Client: The target is 16S rRNA (guanine(966)-N(2))-methyltransferase RsmD from an Oscillospiraceae bacterium.

Target sequence: MMRIISGSRRGTVLFSPVTDKTRPTTDRVRENIFNIIRFNLPGAKALDLFSGSGGMGIEALSQGAQSCVFVDCEKAATDIIKKNLEKTRLTDVSKVVRASFDAYINSTRDTFDIIFLDPPYHKNLIYEAMKLIKNKGLDNDGCLFVLECDSDEEVKLPSGYEIIREKIYGRVKVSLAKRGEEVK

Starting binder: GKIYFFEIKKGGFTFNFKYFFKGDLLHLVIRIKDDDIDDDSYEWFEFVFDKDGNLIKFKYEYIR

The predicted pose of the binder on its target:
Amino acid sequence: MMRIISGSRRGTVLFSPVTDKTRPTTDRVRENIFNIIRFNLPGAKALDLFSGSGGMGIEALSQGAQSCVFVDCEKAATDIIKKNLEKTRLTDVSKVVRASFDAYINSTRDTFDIIFLDPPYHKNLIYEAMKLIKNKGLDNDGCLFVLECDSDEEVKLPSGYEIIREKIYGRVKVSLAKRGEEVK
Amino acid sequence: GKIYFFEIKKGGFTFNFKYFFKGDLLHLVIRIKDDDIDDDSYEWFEFVFDKDGNLIKFKYEYIR
Repeated sequence: MMRIISGSRRGTVLFSPVTDKTRPTTDRVRENIFNIIRFNLPGAKALDLFSGSGGMGIEALSQGAQSCVFVDCEKAATDIIKKNLEKTRLTDVSKVVRASFDAYINSTRDTFDIIFLDPPYHKNLIYEAMKLIKNKGLDNDGCLFVLECDSDEEVKLPSGYEIIREKIYGRVKVSLAKRGEEVK
Repeated sequence: GKIYFFEIKKGGFTFNFKYFFKGDLLHLVIRIKDDDIDDDSYEWFEFVFDKDGNLIKFKYEYIR
């Protein structure tokens, strides 16, 4: 069961998937991560790619993000995201997109200040998504990437990006990344 | 709107500044990290100013 930790929707319990396929980050882990990224949240345009229940994006909105696009390819997930947005009264600052990550990235003209990536583990999807985001220029200056993977998985980034912080919580690794300042 | 960032390092501290406009309101967010402390703690400030420059909202937290 996932609960909004802080901000304007603090304490709201979100609907979760009915299966164990998408194990939510614990409340304590999410609290720790959102404390680390709190500086980046006010005013940010957020992207919750591979969104699942929408928990990360909704927490970001609760803590001051300006807007969030929620992307997931599964109807069950986008249905849950919509229910959670209604429950938290955040529909007006949100867009829910049922699409594969690559279809969304290639079709959108939106740009983002914080991007959450929690894809299926061990499929190199963080690298693929970030490469597409780089090629399309979707990350604004100062954009923070919040990456979730298995703790034994090496995080591979496209050229020009760097990991600025990593935290390991049992079998889950959360990496914070940004585009490096390489003047050309 | 567009978000502007800058950083100042001075006296063993790192100051990160972020500002943006939301309508007529100027939002300024400041993070102050003591570089001598090896954890994720920092001070966090938010200021909101109206179009005339009046401070209309202030928030401070120590994040640990």

Consultant: All structures and binding changes here are computed predictions, with nothing measured in the lab.

Client: What does F20M+E46D+R64K do?

Consultant: It is predicted to bind much more weakly. The binder's strand residue Phe20 covers the target's Pro42 and Gly43, whereas Met20 keeps only Gly43. Positions 46 and 64 stay peripheral. Binder Trp44 gains contact with target Phe39 and Pro42, and binder Lys59 no longer crowds the like-charged target Arg38, but that does not compensate. Losing a flat ring against proline may be the cost.

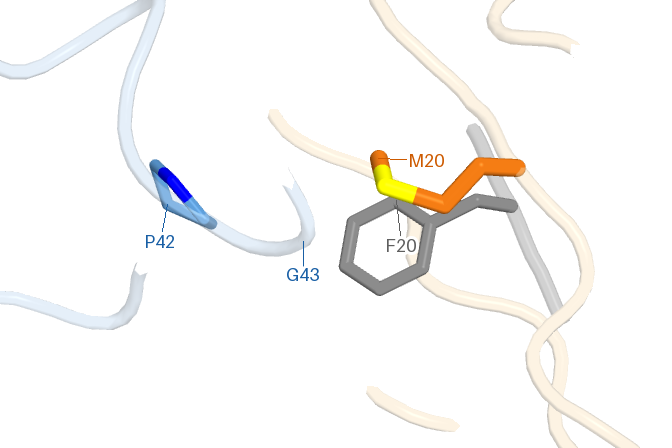
F20M beside target Pro42 and Gly43, with the old side chain gray, the new one orange and target residues blue. In every panel, a dashed line is a polar contact in that particular model; the text follows the consensus of the predictions, so the two can differ.

Client: And N16Q+I30V?

Consultant: Predicted affinity decreases. Binder Gln16 rests on target Phe39 as Asn16 does, and position 30 only grazes that ring with either side chain. The contacts don't explain the drop, and the starting binder remains the working design.

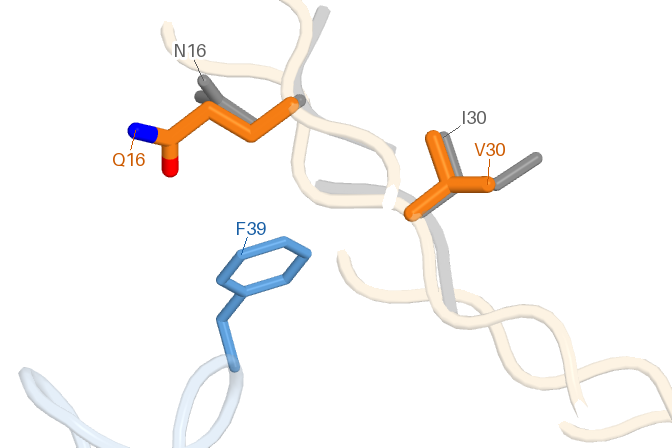
N16Q and I30V near target Phe39.

Client: How about F5Y+Y42F+E46Q?

Consultant: This mutant outperforms the start in silico and becomes the working design. Binder Phe42, on a strand, gives up tyrosine's hydrogen bond to the backbone of target Asn35, but extends its packing from Asn35 to Ile36 and Arg38. Without the hydroxyl, the ring may settle better against this helix. Binder Tyr5 still meets target Phe39 and Gly142, and Gln46 stays marginal. No single mutation can be credited.

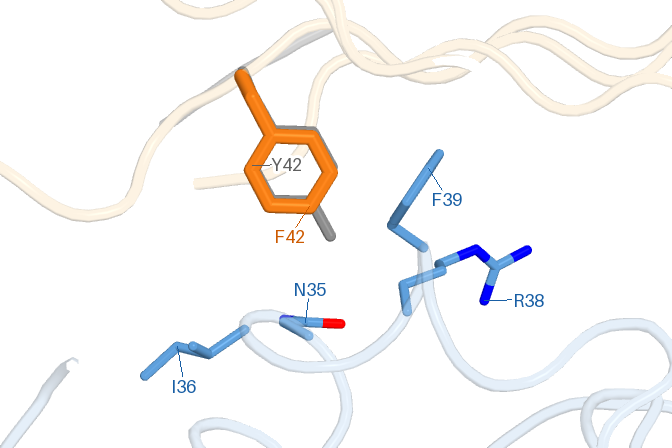
Y42F with target Asn35, Ile36, Arg38 and Phe39.

Client: What happens with N16A+F20L+I63L?

Consultant: It is expected to hurt badly, and no reliable complex emerges. In the working design, these binder positions meet target Phe39, the Pro42–Gly43 loop and Asn35, respectively. Shortening one side chain, removing a ring and moving a branch could weaken all three patches together.

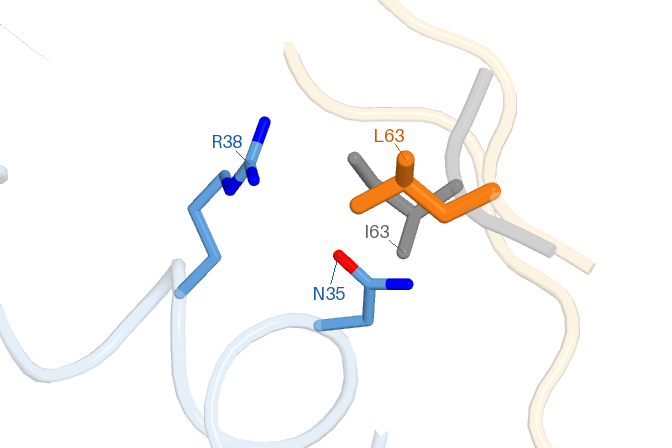
I63L near target Asn35 and Arg38.

Client: What about Y5W+F20M+R31E?

Consultant: Predicted affinity falls sharply, with no dependable binding pose. The binder's Tyr5 and Arg31 both lie against target Phe39. Tryptophan may be too bulky, while glutamate is shorter than arginine and lacks a positive charge that could suit an aromatic face. Binder Phe20 loses its ring too, so the cause is unresolved.

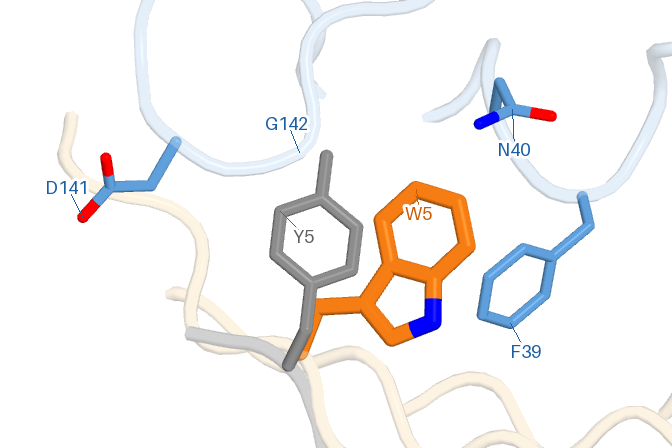
Y5W laid onto the earlier design's pose, with target Phe39, Asn40, Asp141 and Gly142.

Client: How does K18Q+R64Q fare?

Consultant: It underperforms severely in silico, and its placement on the target is uncertain. The binder's strand residue Lys18 hydrogen-bonds to the backbone of target Phe39, Asn40 and Pro42, while leaning on the two rings. A charged amine suits the carbonyls at a helix end, and shorter, neutral glutamine would struggle to replace it. Binder Arg64 hardly reaches the target, making K18Q the likelier cause.

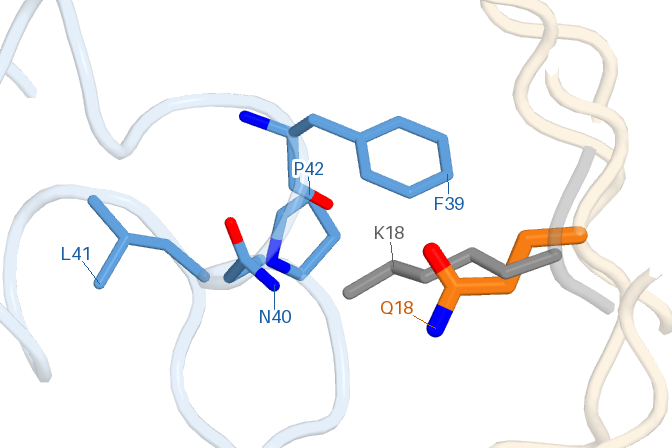
K18Q laid onto the earlier design's pose, with target Phe39, Asn40, Leu41 and Pro42.

Client: And F42I+I63M?

Consultant: This mutant is predicted to bind far more weakly. Binder Phe42 spans target Asn35, Ile36 and Arg38, but Ile42 merely brushes Asn35. Binder Met63 keeps Asn35 and adds Arg38, without making up the difference. Hydrophobicity alone seems insufficient at 42, where a ring's reach probably matters.

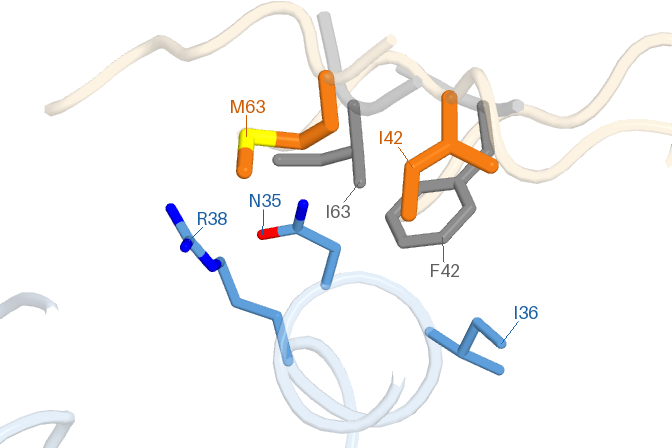
I63M and F42I with target Asn35, Ile36 and Arg38.

Client: What does Y5F+I63R give?

Consultant: A large decrease in predicted affinity. Binder Phe5 retains tyrosine's contacts with target Phe39 and Gly142. Arg63, however, finds no stable partner where the binder's isoleucine rests on target Asn35, and binder Phe42 loses target Ile36. A long, charged side chain may unsettle this patch, though the missing hydroxyl at 5 could contribute.

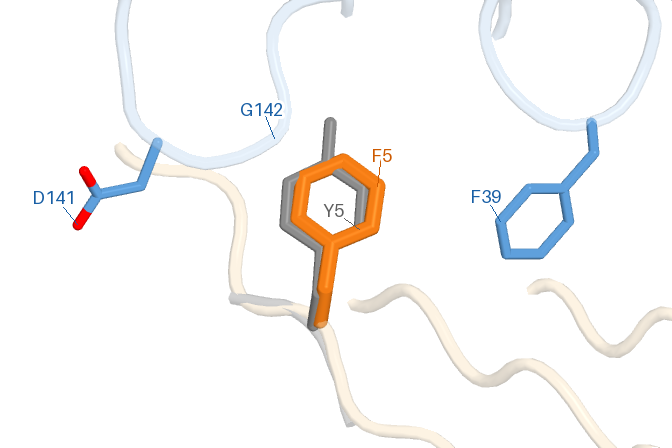
Y5F with target Phe39, Asp141 and Gly142.

Client: How about I3Q+N16H?

Consultant: It is expected to hurt considerably. The binder's loop residue Ile3 sits against target Asp113, while Gln3 only skims that residue and the Pro42–Ala44 stretch. Binder His16 keeps target Phe39. Elsewhere, binder Lys18 stops packing on target Pro42, and binder Phe42 loses target Ile36, suggesting a wider loosening.

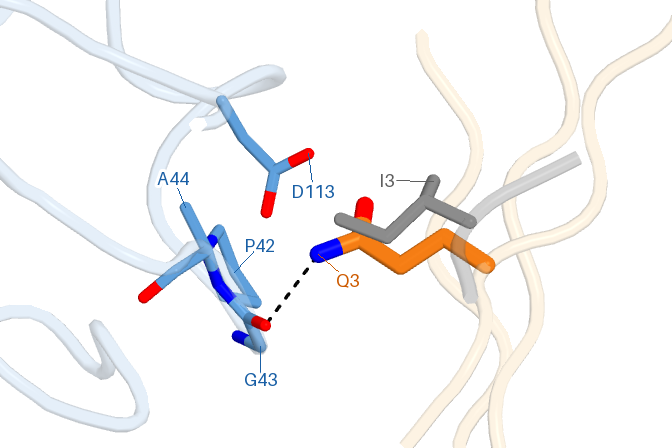
I3Q with target Pro42, Gly43, Ala44 and Asp113.

Client: And I3Q+N16D?

Consultant: Predicted affinity decreases against the working design, though less steeply. Binder Gln3 now hydrogen-bonds to the backbone of target Pro42 and Gly43, and Asp16 keeps target Phe39. The same two packing contacts disappear, along with binder Tyr5's contact with target Gly142. New hydrogen bonds apparently don't repay the lost packing. With Gln3 present, aspartate seems better tolerated at 16 than histidine.

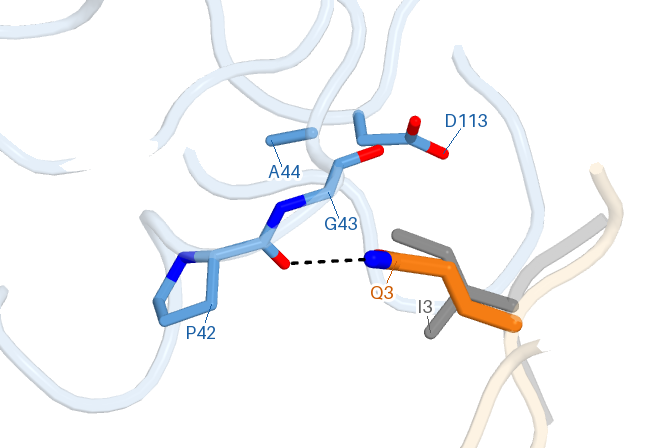
I3Q beside target Pro42, Gly43, Ala44 and Asp113.

Client: What happens with N16H+I63E?

Consultant: It underperforms by a wide margin in silico. Binder Glu63 trades isoleucine's packing on target Asn35 for a salt bridge to Arg38, and binder Phe42 again loses target Ile36. Since binder Glu61 already pairs with that arginine, a second acid may add little. His16 still meets target Phe39, but could share the blame.

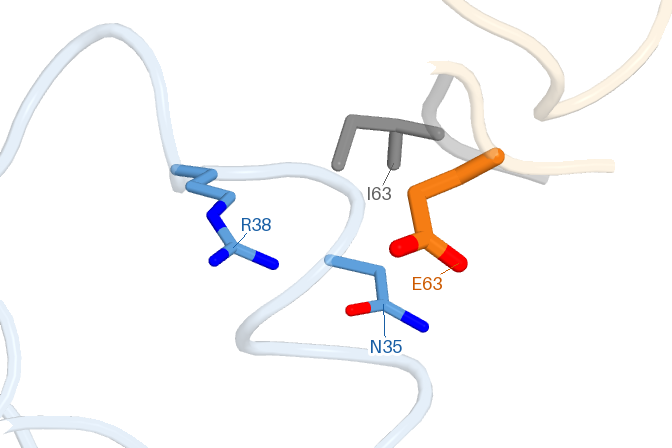
I63E with target Asn35 and Arg38.

Client: What about I30V+W44F?

Consultant: This mutant is predicted to bind more tightly and becomes the working design. The binder's strand residue Phe44 lies against target Arg38 and Phe39, just as Trp44 does in the previous design, and Val30 remains peripheral. The contacts don't explain the gain. The smaller ring may fit more comfortably, but neither mutation appears alone.

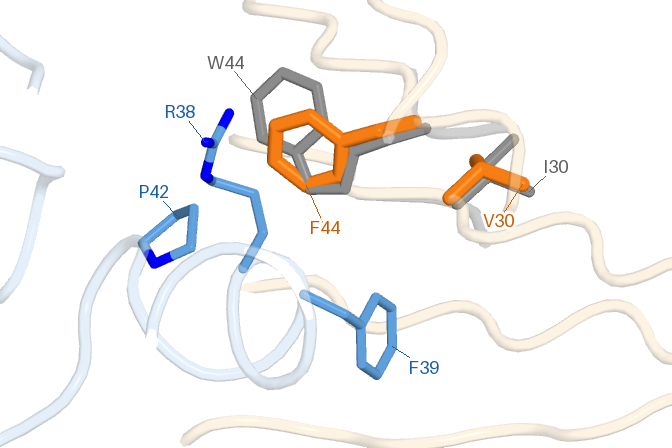
W44F and I30V with target Arg38, Phe39 and Pro42.

Client: How does D40N+F44I+I63T do?

Consultant: Predicted affinity drops steeply, and no convincing pose remains. The binder's loop residue Asp40 rests on target Ile36 and forms salt bridges with Arg165 and Lys167, which neutral asparagine cannot do. The mutant also removes the binder's ring at 44 and puts a smaller, polar residue at 63, now a contact for both target Asn35 and Arg38. Any of these could matter.

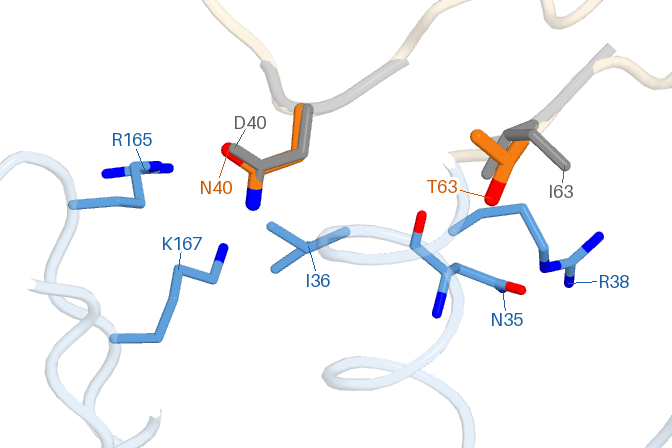
D40N and I63T laid onto the earlier design's pose, with target Asn35, Ile36, Arg38, Arg165 and Lys167.

Client: And F20L+V30Q+D40N?

Consultant: It is expected to hurt greatly, again without a trustworthy complex. The binder loses both its ring over target Pro42 and Gly43 and its charge facing Arg165 and Lys167. Binder Val30 scarcely meets the target, so glutamine there might instead disturb the binder's own sheet. The effects can't be separated.

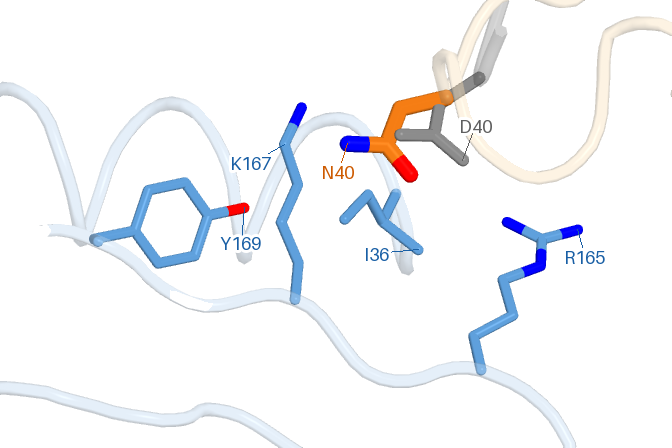
D40N with target Ile36, Arg165, Lys167 and Tyr169.

Client: What does N16Q+R31K+Q46Y do?

Consultant: Predicted affinity is essentially unchanged, so the working design stays. Binder Gln16 and Lys31 preserve their predecessors' contacts with target Phe39, and Tyr46 turns a glancing contact with target Pro42 into packing. These mutations may each be tolerated, or small gains and losses may cancel.

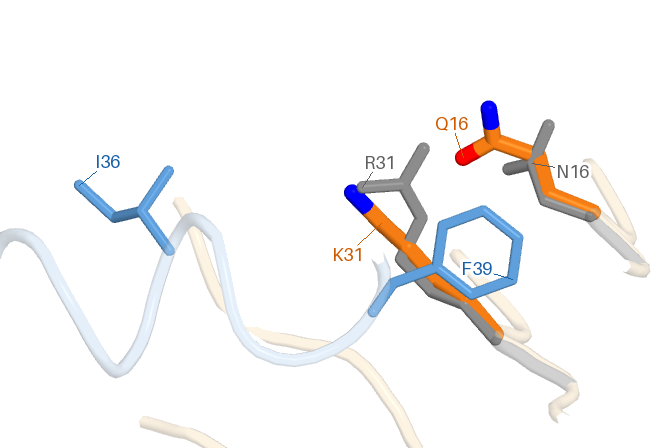
R31K and N16Q with target Ile36 and Phe39.

Client: Which design is best overall?

Consultant: The one carrying F5Y+I30V+Y42F+W44F+E46Q. It is predicted to bind far more tightly than the start, with a confidently modelled interface.

Its sequence: GKIYYFEIKKGGFTFNFKYFFKGDLLHLVVRIKDDDIDDDSFEFFQFVFDKDGNLIKFKYEYIR

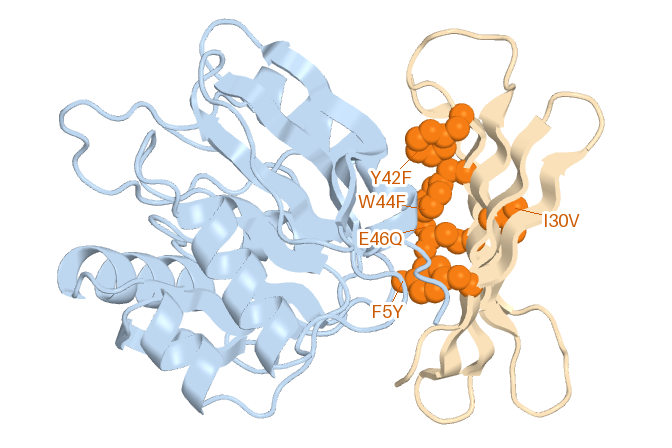
The whole final complex, with the target pale blue, the binder pale orange and side chains that differ from the start as orange spheres.

Client: What does this target want from a binder?

Consultant: The predictions favor a sheet that covers the target's Asn35–Gly43 stretch, centered on Phe39. Binder Tyr5, Asn16, Val29, Arg31 and Phe44 surround that ring, while Lys18 reaches the neighboring backbone. Phenylalanine is favored at binder position 20 over target Pro42 and Gly43, at 42 against Ile36 and Arg38, and at 44 against Arg38 and Phe39. Isoleucine is favored at 3, beside target Asp113, and at 63, against Asn35 and Arg38. Acids complete the interface, with binder Asp40 facing target Arg165 and Lys167, and binder Glu61 facing target Arg38.

The predictions argue against removing the rings at 20, 42 or 44, neutralizing Lys18 or Asp40, putting histidine at 16, or replacing Ile63, even with another hydrophobic residue. Every mutant changes several positions, so these individual preferences are inferences. Overall, they favor preserving close packing over trading it for an extra hydrogen bond or salt bridge.